# Shaping a minibinder against a bacterial acetyltransferase

The starting design is a 63-residue minibinder that lays its first strand alongside a strand of its target, a bacterial acetyltransferase.

Target sequence: MDDLGTIGRGHHLICAIGTTKRQSYIEQVEPFDLPFATLVHPSARISSTSPIGVGAIVSAGVIVAAQSEIGSHTILNRGVLIGHHTRIGRYVTVSPGANIAGKCVIEDGCYVAMGAIVLDGRRVGRGSVIAAGSLVTRDVPENVQVMGSPARIKKEGVDGR

Starting binder sequence: DEDYEDDALFLLVKGDNITLVVLDKELKVIKKVNAYDKEKAQKIMSKFKGGVEIDFDDFRVIR

Structure prediction before any mutation:
């Protein structure tokens, strides 16, 4: 059975786990000292003014508008829309069809579930979970799960999904 | 064919070549598949919770 230190020589890594548990796996492989790459589907439309961090996955149909930033090891799944001047942190998981408006901040380790909507100018605190189909109309504190339209806190003490 | 509940999925990228690698809890490689073998690649991907749907035919790698 091969190990990553042997088969990974001359390669770049991408962690393809579609949950926020991805961070733990990335940290566990750090001792192998292998560089990371970013995977971008050609149908994604990413503004040239919006840098994408290493280790990210940007899937089909994603749009990233101008003056935004996508942190390292973040996954933008198919059809995700990211508005202008929006910062997506590291280790964030944004599920299919989520729509994050302009001037937002989605902090590290958040999970934004399928079809969730985050209105312009909102901050979602680290490690928080936006449930599928939720409409975020207010800032979300760290480490909570919000749900509904409009979204309300339903659970505390979460750390991604 | 059990789900990979505690295992990790990584992609190894060299040039245009992408290999899927499953690591167990001890970081040992327990499965290795070329991403362009779509049936095998999709089978592996489907065993991970929260699955990321990746179409490897058209992805571009940015370092």
């Amino acid at each position: 059975m091969d190990d990553l230190g042997t088969i990974g020589r001359g390669h770049h890594l991408i962690c393809a786990i579609g949950t926020t548990k991805r961070q733990s796996y990335i940290e566990q492989v750090e001792p192998f000292d292998l560089p990371f790459a970013t995977l971008v589907h050609p149908s994604a439309r990413i503004s040239s003014t919006s840098p994408i961090g290493v280790g990210a996955i940007v899937s089909a149909g994603v749009i990233v508008a101008a003056q935004s930033e996508i942190g390292s090891h973040t996954i933008l799944n198919r059809g995700v829309l990211i508005g202008h001047h929006t910062r997506i942190g590291r280790y964030v998981t944004v599920s299919p069809g989520a729509n994050i408006a302009g001037k937002c901040v989605i902090e590290d380790g958040c999970y934004v579930a399928m079809g969730a909507i985050v209105l312009d100018g909102r901050r979602v605190g680290r490690g928080s979970v936006i449930a599928a189909g939720s409409l975020v109309t207010r800032d979300v504190p760290e480490n909570v799960q919000v749900m509904g339209s409009p979204a309300r806190i339903k659970k505390e003490g979460v750390d991604g999904r | 064919d059990e789900d990979y509940e505690d295992d990790a999925l990584f992609l190894l990228v060299k040039g245009d070549n992408i290999t899927l690698v499953v690591l167990d809890k001890e970081l040992k490689v327990i499965k290795k598949v070329n991403a362009y073998d779509k049936e095998k690649a999709q089978k592996i991907m489907s065993k991970f919770k929260g699955g990321v749907e990746i179409d490897f035919d058209d992805f571009r790698v940015i370092r």

Binder L9, L11 and V13 form backbone hydrogen bonds with target A16, I14 and H12. Between them, binder F10 and L12 reach toward a largely hydrophobic surface formed by the target's strand and neighboring helices. A binder loop spanning L27 to V29 meets the target's N-terminal region and F32, while binder R60 and I62 pair with target V40 and T38.

All structures and effects described here are model predictions, untested by experiment. Each new design is made from, and compared with, the working design, meaning the best one so far. At first, that is the starting design.

## The first strand and its neighboring loops

What does D7E/F56L do to the binder? It is predicted to bind about as tightly as before. Binder D7 has a hydrogen bond with target Y25 involving the backbone, whereas the longer glutamate only grazes Y25 and I17. Position 56 has no lasting target contact with either side chain. The lost bond seems to matter little, and the mutations are not kept.

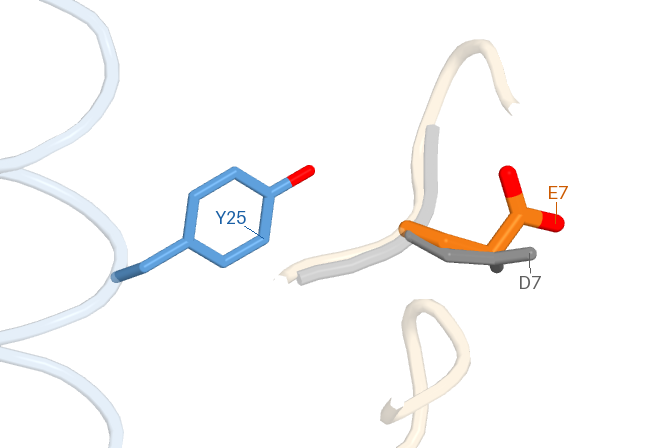
D7E is shown near target Y25, with the old side chain in gray, the new one in orange and target residues in blue. These views use one predicted model apiece and draw its polar contacts as dashes; the discussion ignores those that don't recur across predictions.

How does V13I/L27F compare? Affinity is expected to stay much the same. Binder I13 preserves the valine's bond to target H12 and its contact with I14. Binder F27 still lies against target Q28 and F32, adding contact with V29 and a backbone hydrogen bond to L4. The extra bulk fits without evident benefit, so the working design stands.

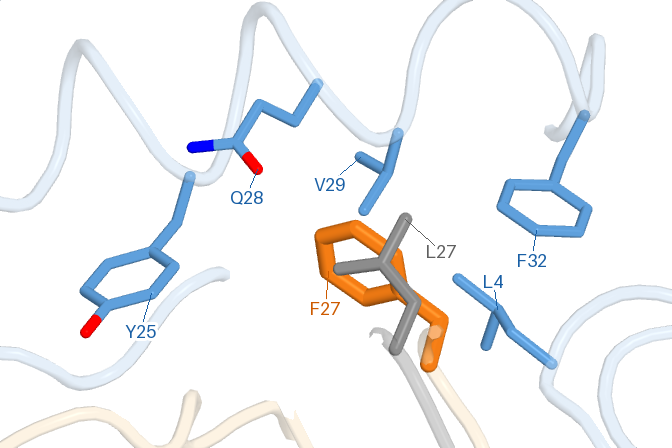
L27F is shown with target L4, Y25, Q28, V29 and F32.

What happens with L9I/F10M/L27K? This design is predicted to bind more weakly and is dropped. Binder I9 keeps the leucine's contacts, and K27 gains hydrogen bonds to target L4 and Q28. Binder M10, however, reaches target L13 and C15 without reaching Y25 and V29 as phenylalanine does. A slender chain may fill this hydrophobic pocket less well than a ring, although the three mutations cannot be separated.

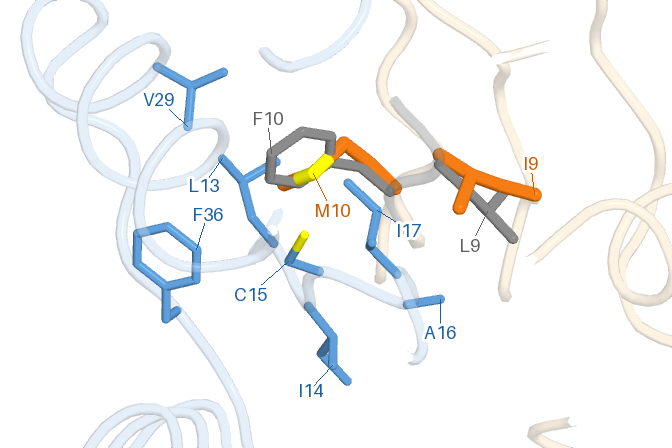
F10M and L9I are shown with target L13 through I17, V29 and F36.

And what of F10P/L11I/V61L? It is expected to be a far weaker binder and is discarded. No reliable bound arrangement emerges, so there are no new contacts to interpret. Originally, binder F10 occupies the pocket, L11 pairs with target I14, and V61 only skims target A37 to L39. Proline is a plausible culprit because it removes the aromatic ring and fits poorly within a strand, but the other mutations may contribute.

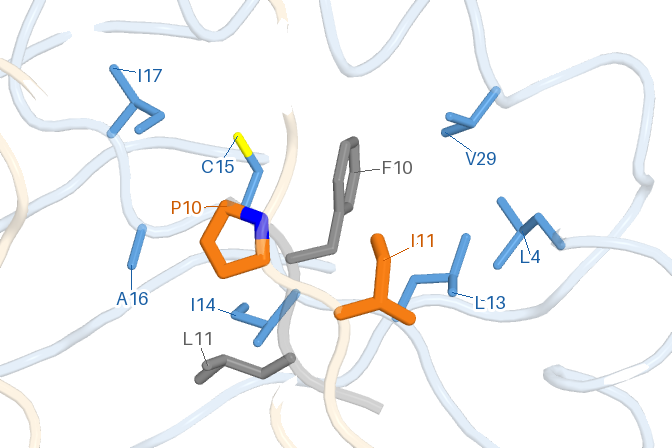
F10P and L11I are shown with target L4, L13 through I17 and V29.

## Around the edges of the paired strands

Does changing charges with N17K/K32E/R63E make a difference? The calculation has no real preference, and the working design stays. Binder position 17 remains without a persistent partner, and E63 touches target H12 just as arginine does. K32E gives up a salt bridge to target D2, leaving a faint contact with I7. Exposed salt bridges compete with water, which may explain why this one appears dispensable.

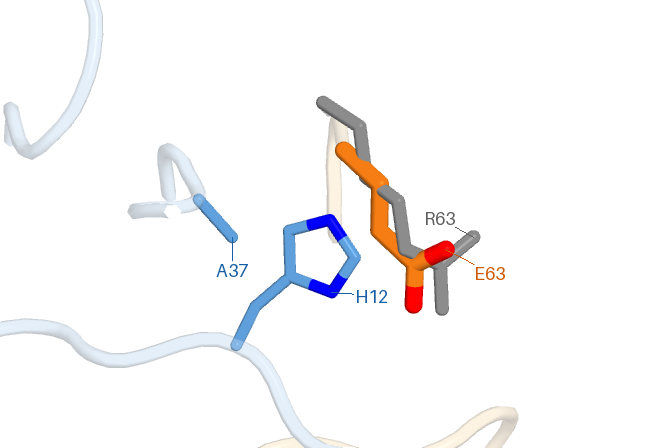
R63E is shown beside target H12 and A37.

Where does K14Q/R63P leave the design? It is predicted to bind about equally well and is not adopted. Binder Q14 retains contact with target H11 and adds a hydrogen bond to the backbone of G10. Binder P63 still meets target H12, suggesting that the chain's terminal position accepts very different side chains.

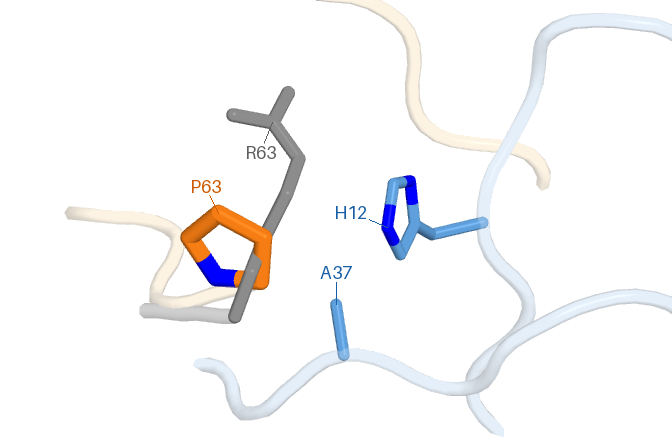
R63P is shown beside target H12 and A37.

What is the effect of A8Y/D55P? The pair is expected to reduce affinity and is set aside. Binder A8 touches target Y25, and tyrosine extends that contact to Q28, with a hydrogen bond. Neither residue at binder position 55 steadily engages the target. Nearby, binder D7 loses its bond to target Y25 and L27 shifts its contacts. These exchanges do not clearly explain the result, though proline could strain its loop.

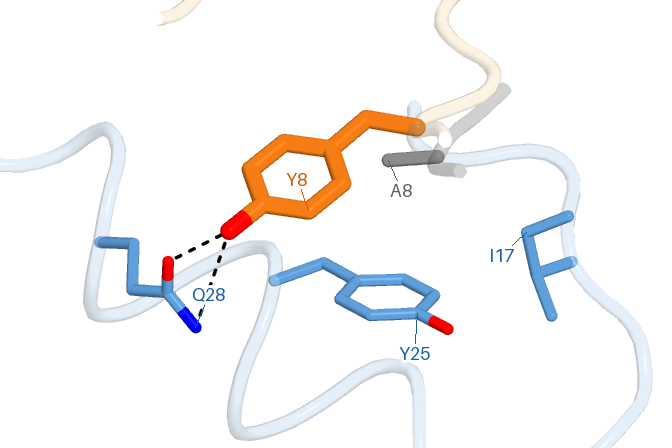
A8Y is shown with target I17, Y25 and Q28.

## The loops and the C-terminal strand

How does the interface respond to L27R/G50R/G51E? This combination is disfavored by the calculation and goes no further. Binder R27 retains the leucine's contacts with target Q28 and F32, while position 51 stays at the fringe. Binder R50, replacing a glycine that scarcely meets the target, gains a backbone bond to G18 and contact with T19, but also sits close to target R161. Repulsion between those positive charges, or the loss of two flexible glycines, could outweigh the gains.

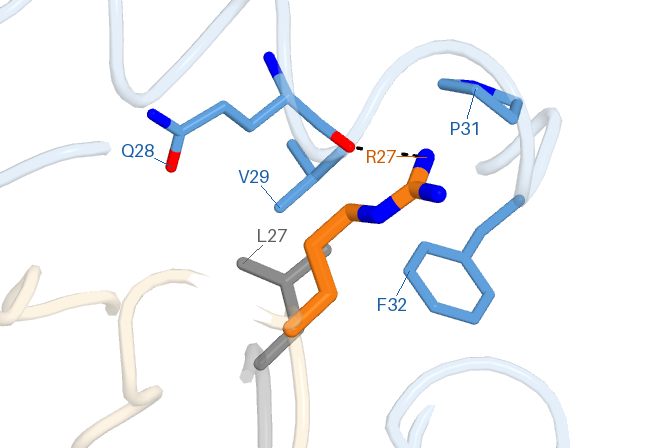
L27R is shown with target Q28, V29, P31 and F32.

What follows from the polar substitutions L27S/F59T/V61Q? Predicted affinity is essentially unchanged, so they are not retained. Binder S27 hydrogen-bonds to target L4 and Q28 while still touching F32. Binder T59 gives up the phenylalanine's contacts with target L39, V40, H41 and S59. Binder Q61 takes over the backbone bond to target V40 from R60, and I62 loses its bond to T38. This end of the binder seems able to rearrange at little net cost.

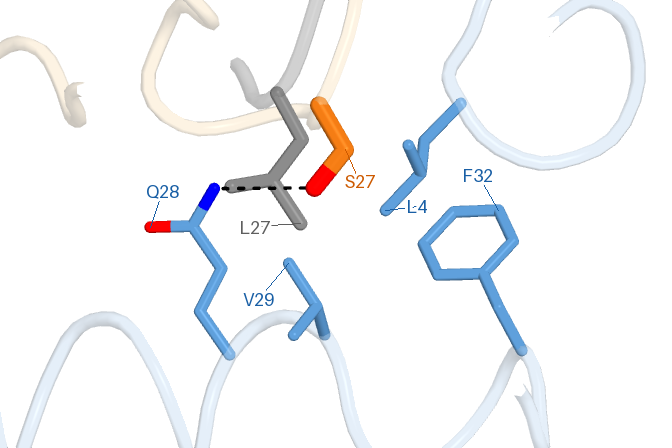
L27S is shown with target L4, Q28, V29 and F32.

How does G50N/F59V/I62N fare? It is expected to be a comparable binder, leaving the working design in place. Binder N50 settles against target T19, while V59 keeps only L39 and H41 from the phenylalanine's partners. Binder N62 loses contact with target V40 but preserves the backbone bond to T38. Large hydrophobic side chains appear unnecessary at positions 59 and 62.

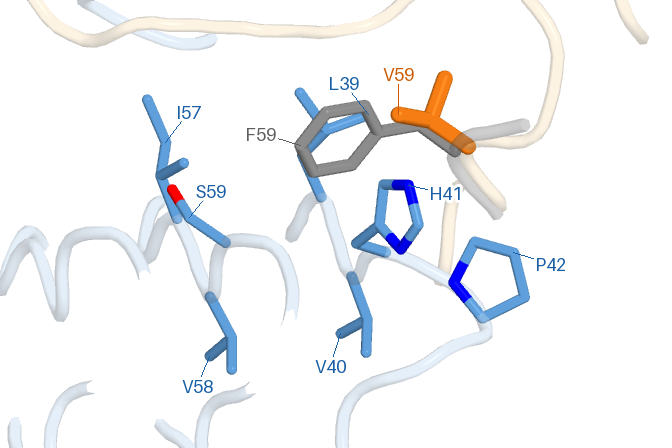
F59V is shown with target L39 through P42 and I57 through S59.

What comes of V29G/I62Y? The design is predicted to bind more weakly and is rejected. Binder V29 forms a backbone bond with target D2 and nestles against D2, D3 and I7, whereas glycine holds none of these contacts. Binder Y62 maintains the isoleucine's interactions with target T38 and V40. The likelier cause is therefore position 29, where glycine removes a hydrophobic side chain and may loosen the loop.

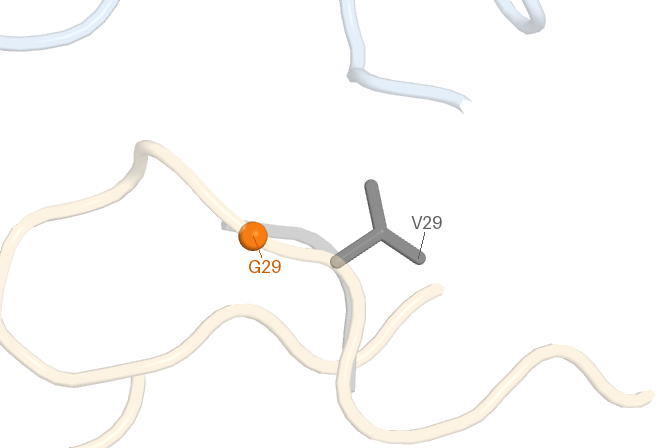
V29G is shown with the old binder overlaid on the new pose, and no target residue is near enough to be drawn.

## The hydrophobic pocket and the surrounding rim

What does F10W/K28R bring? It is predicted to bind more tightly and becomes the working design. Binder W10 keeps the phenylalanine's contacts with target L13, C15, Y25 and V29, and also reaches I14, I26 and F36. Binder R28 touches target M1 as lysine does, while nearby binder L23 and L27 engage target L4. The larger ring probably fills the pocket more completely, consistent with the methionine and proline results, although W10 is never examined alone.

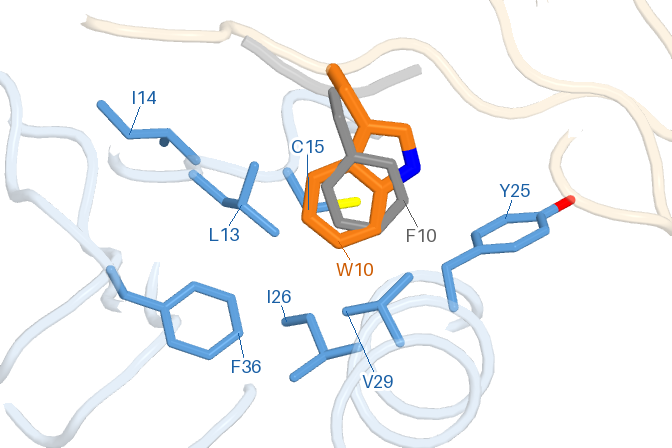
F10W is shown with target L13, I14, C15, Y25, I26, V29 and F36.

With those mutations in place, what does G51A/D58N do? It is expected to enhance affinity, and both mutations are carried forward. Their own contacts hardly change: binder A51 still brushes target N77, and N58 still rests against P42. Elsewhere, binder D55 gains a hydrogen bond to target H41, and binder V13 and I18 make contact with target I14 and L39, respectively. The benefit may come indirectly from how the loop settles.

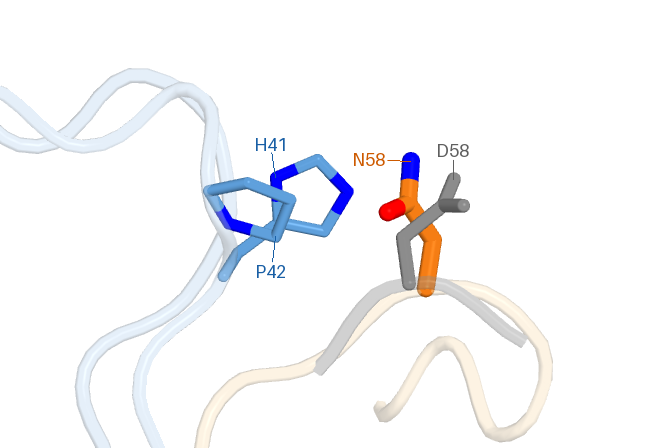
D58N is shown beside target H41 and P42.

How is V29P/R63Q received? It is expected to be a weaker binder and is not kept. Binder P29 still touches target D2 and I7, but loses contact with D3 and the backbone bond to D2. Proline has no amide hydrogen to donate, which could account for that missing bond. Since binder Q63 keeps its contact with target H12, suspicion falls on position 29, where both glycine and proline give up the same bond.

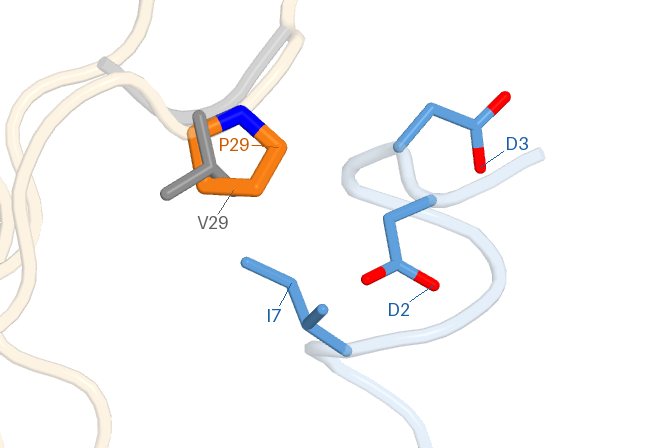
V29P is shown with target D2, D3 and I7.

What about F48V/F59P/R63E? This design is favored by the calculation and becomes the working design. Binder V48 largely withdraws from target I17, while P59 and E63 retain their contacts with target L39 and H12. Binder V52 now lies against target A16 and forms a backbone bond with it, although binder E53 loses its salt bridge to target R78. Less bulk at 48 or a stiffer backbone at 59 may help the loop seat itself, but no single mutation can be credited.

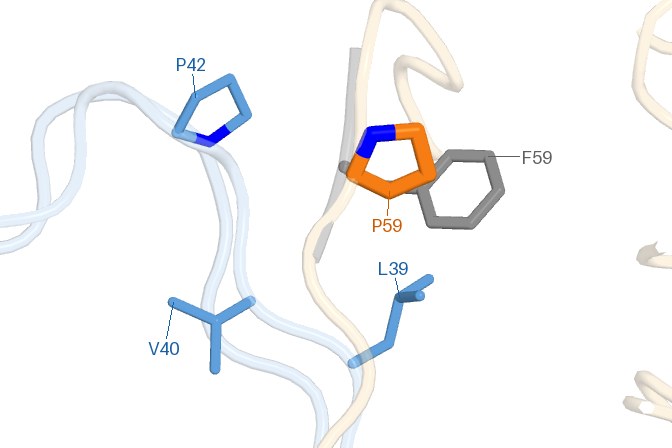
F59P is shown with target L39, V40 and P42.

Does K14R/Y36K/G50D alter the picture? It is predicted to bind with similar strength and is not adopted. Binder R14 meets target H11 as lysine does, and position 36 remains without a steady contact. Binder D50 keeps the backbone bond to target G18 that glycine now makes, and adds contact with T19. Like asparagine before it, aspartate seems tolerated here without offering an advantage.

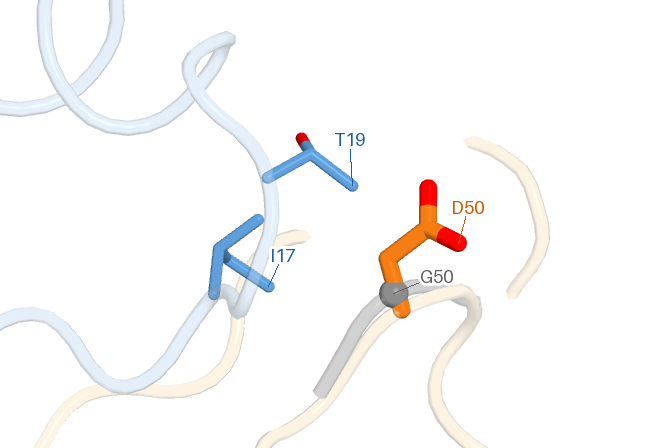
G50D is shown near target I17 and T19.

## What this target asks of a binder

The best design overall carries F10W/K28R/F48V/G51A/D58N/F59P/R63E. It is predicted to bind far more tightly than the starting design, and its interface is modeled with confidence.

Final binder sequence: DEDYEDDALWLLVKGDNITLVVLDKELRVIKKVNAYDKEKAQKIMSKVKGAVEIDFDNPRVIE

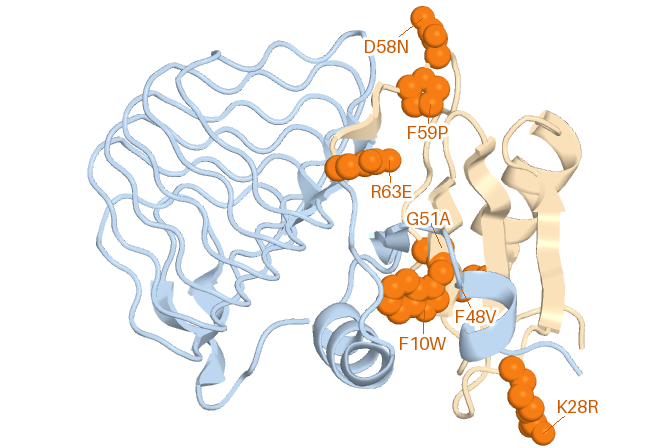
The final complex is shown with the target in pale blue, the binder in pale orange and side chains that differ from the start as orange spheres.

The predictions favor an intact first strand, with binder positions 9, 11 and 13 hydrogen-bonded to target A16, I14 and H12. Binder position 10 appears best served by a large aromatic side chain, with tryptophan filling the pocket between the target's strand and helix. Hydrophobic binder residues L12, V21 and L23 cover the area around target I7 and L4. At binder position 29, valine supplies both a compact nonpolar side chain and a backbone bond to target D2.

Further along, the favored arrangement uses backbone bonds from binder positions 50, 52, 60 and 62 to target G18, A16, V40 and T38. Binder positions 14, 59, 62 and 63 accept varied side chains, and position 27 accepts leucine, phenylalanine or serine.

The predictions argue against methionine or proline at binder position 10 and glycine or proline at 29. More tentatively, they discourage positive charges at 27 or 50, the A8Y/D55P pair, and reliance on extra peripheral hydrogen bonds. Because every design changes several residues, these preferences remain inferences from combinations.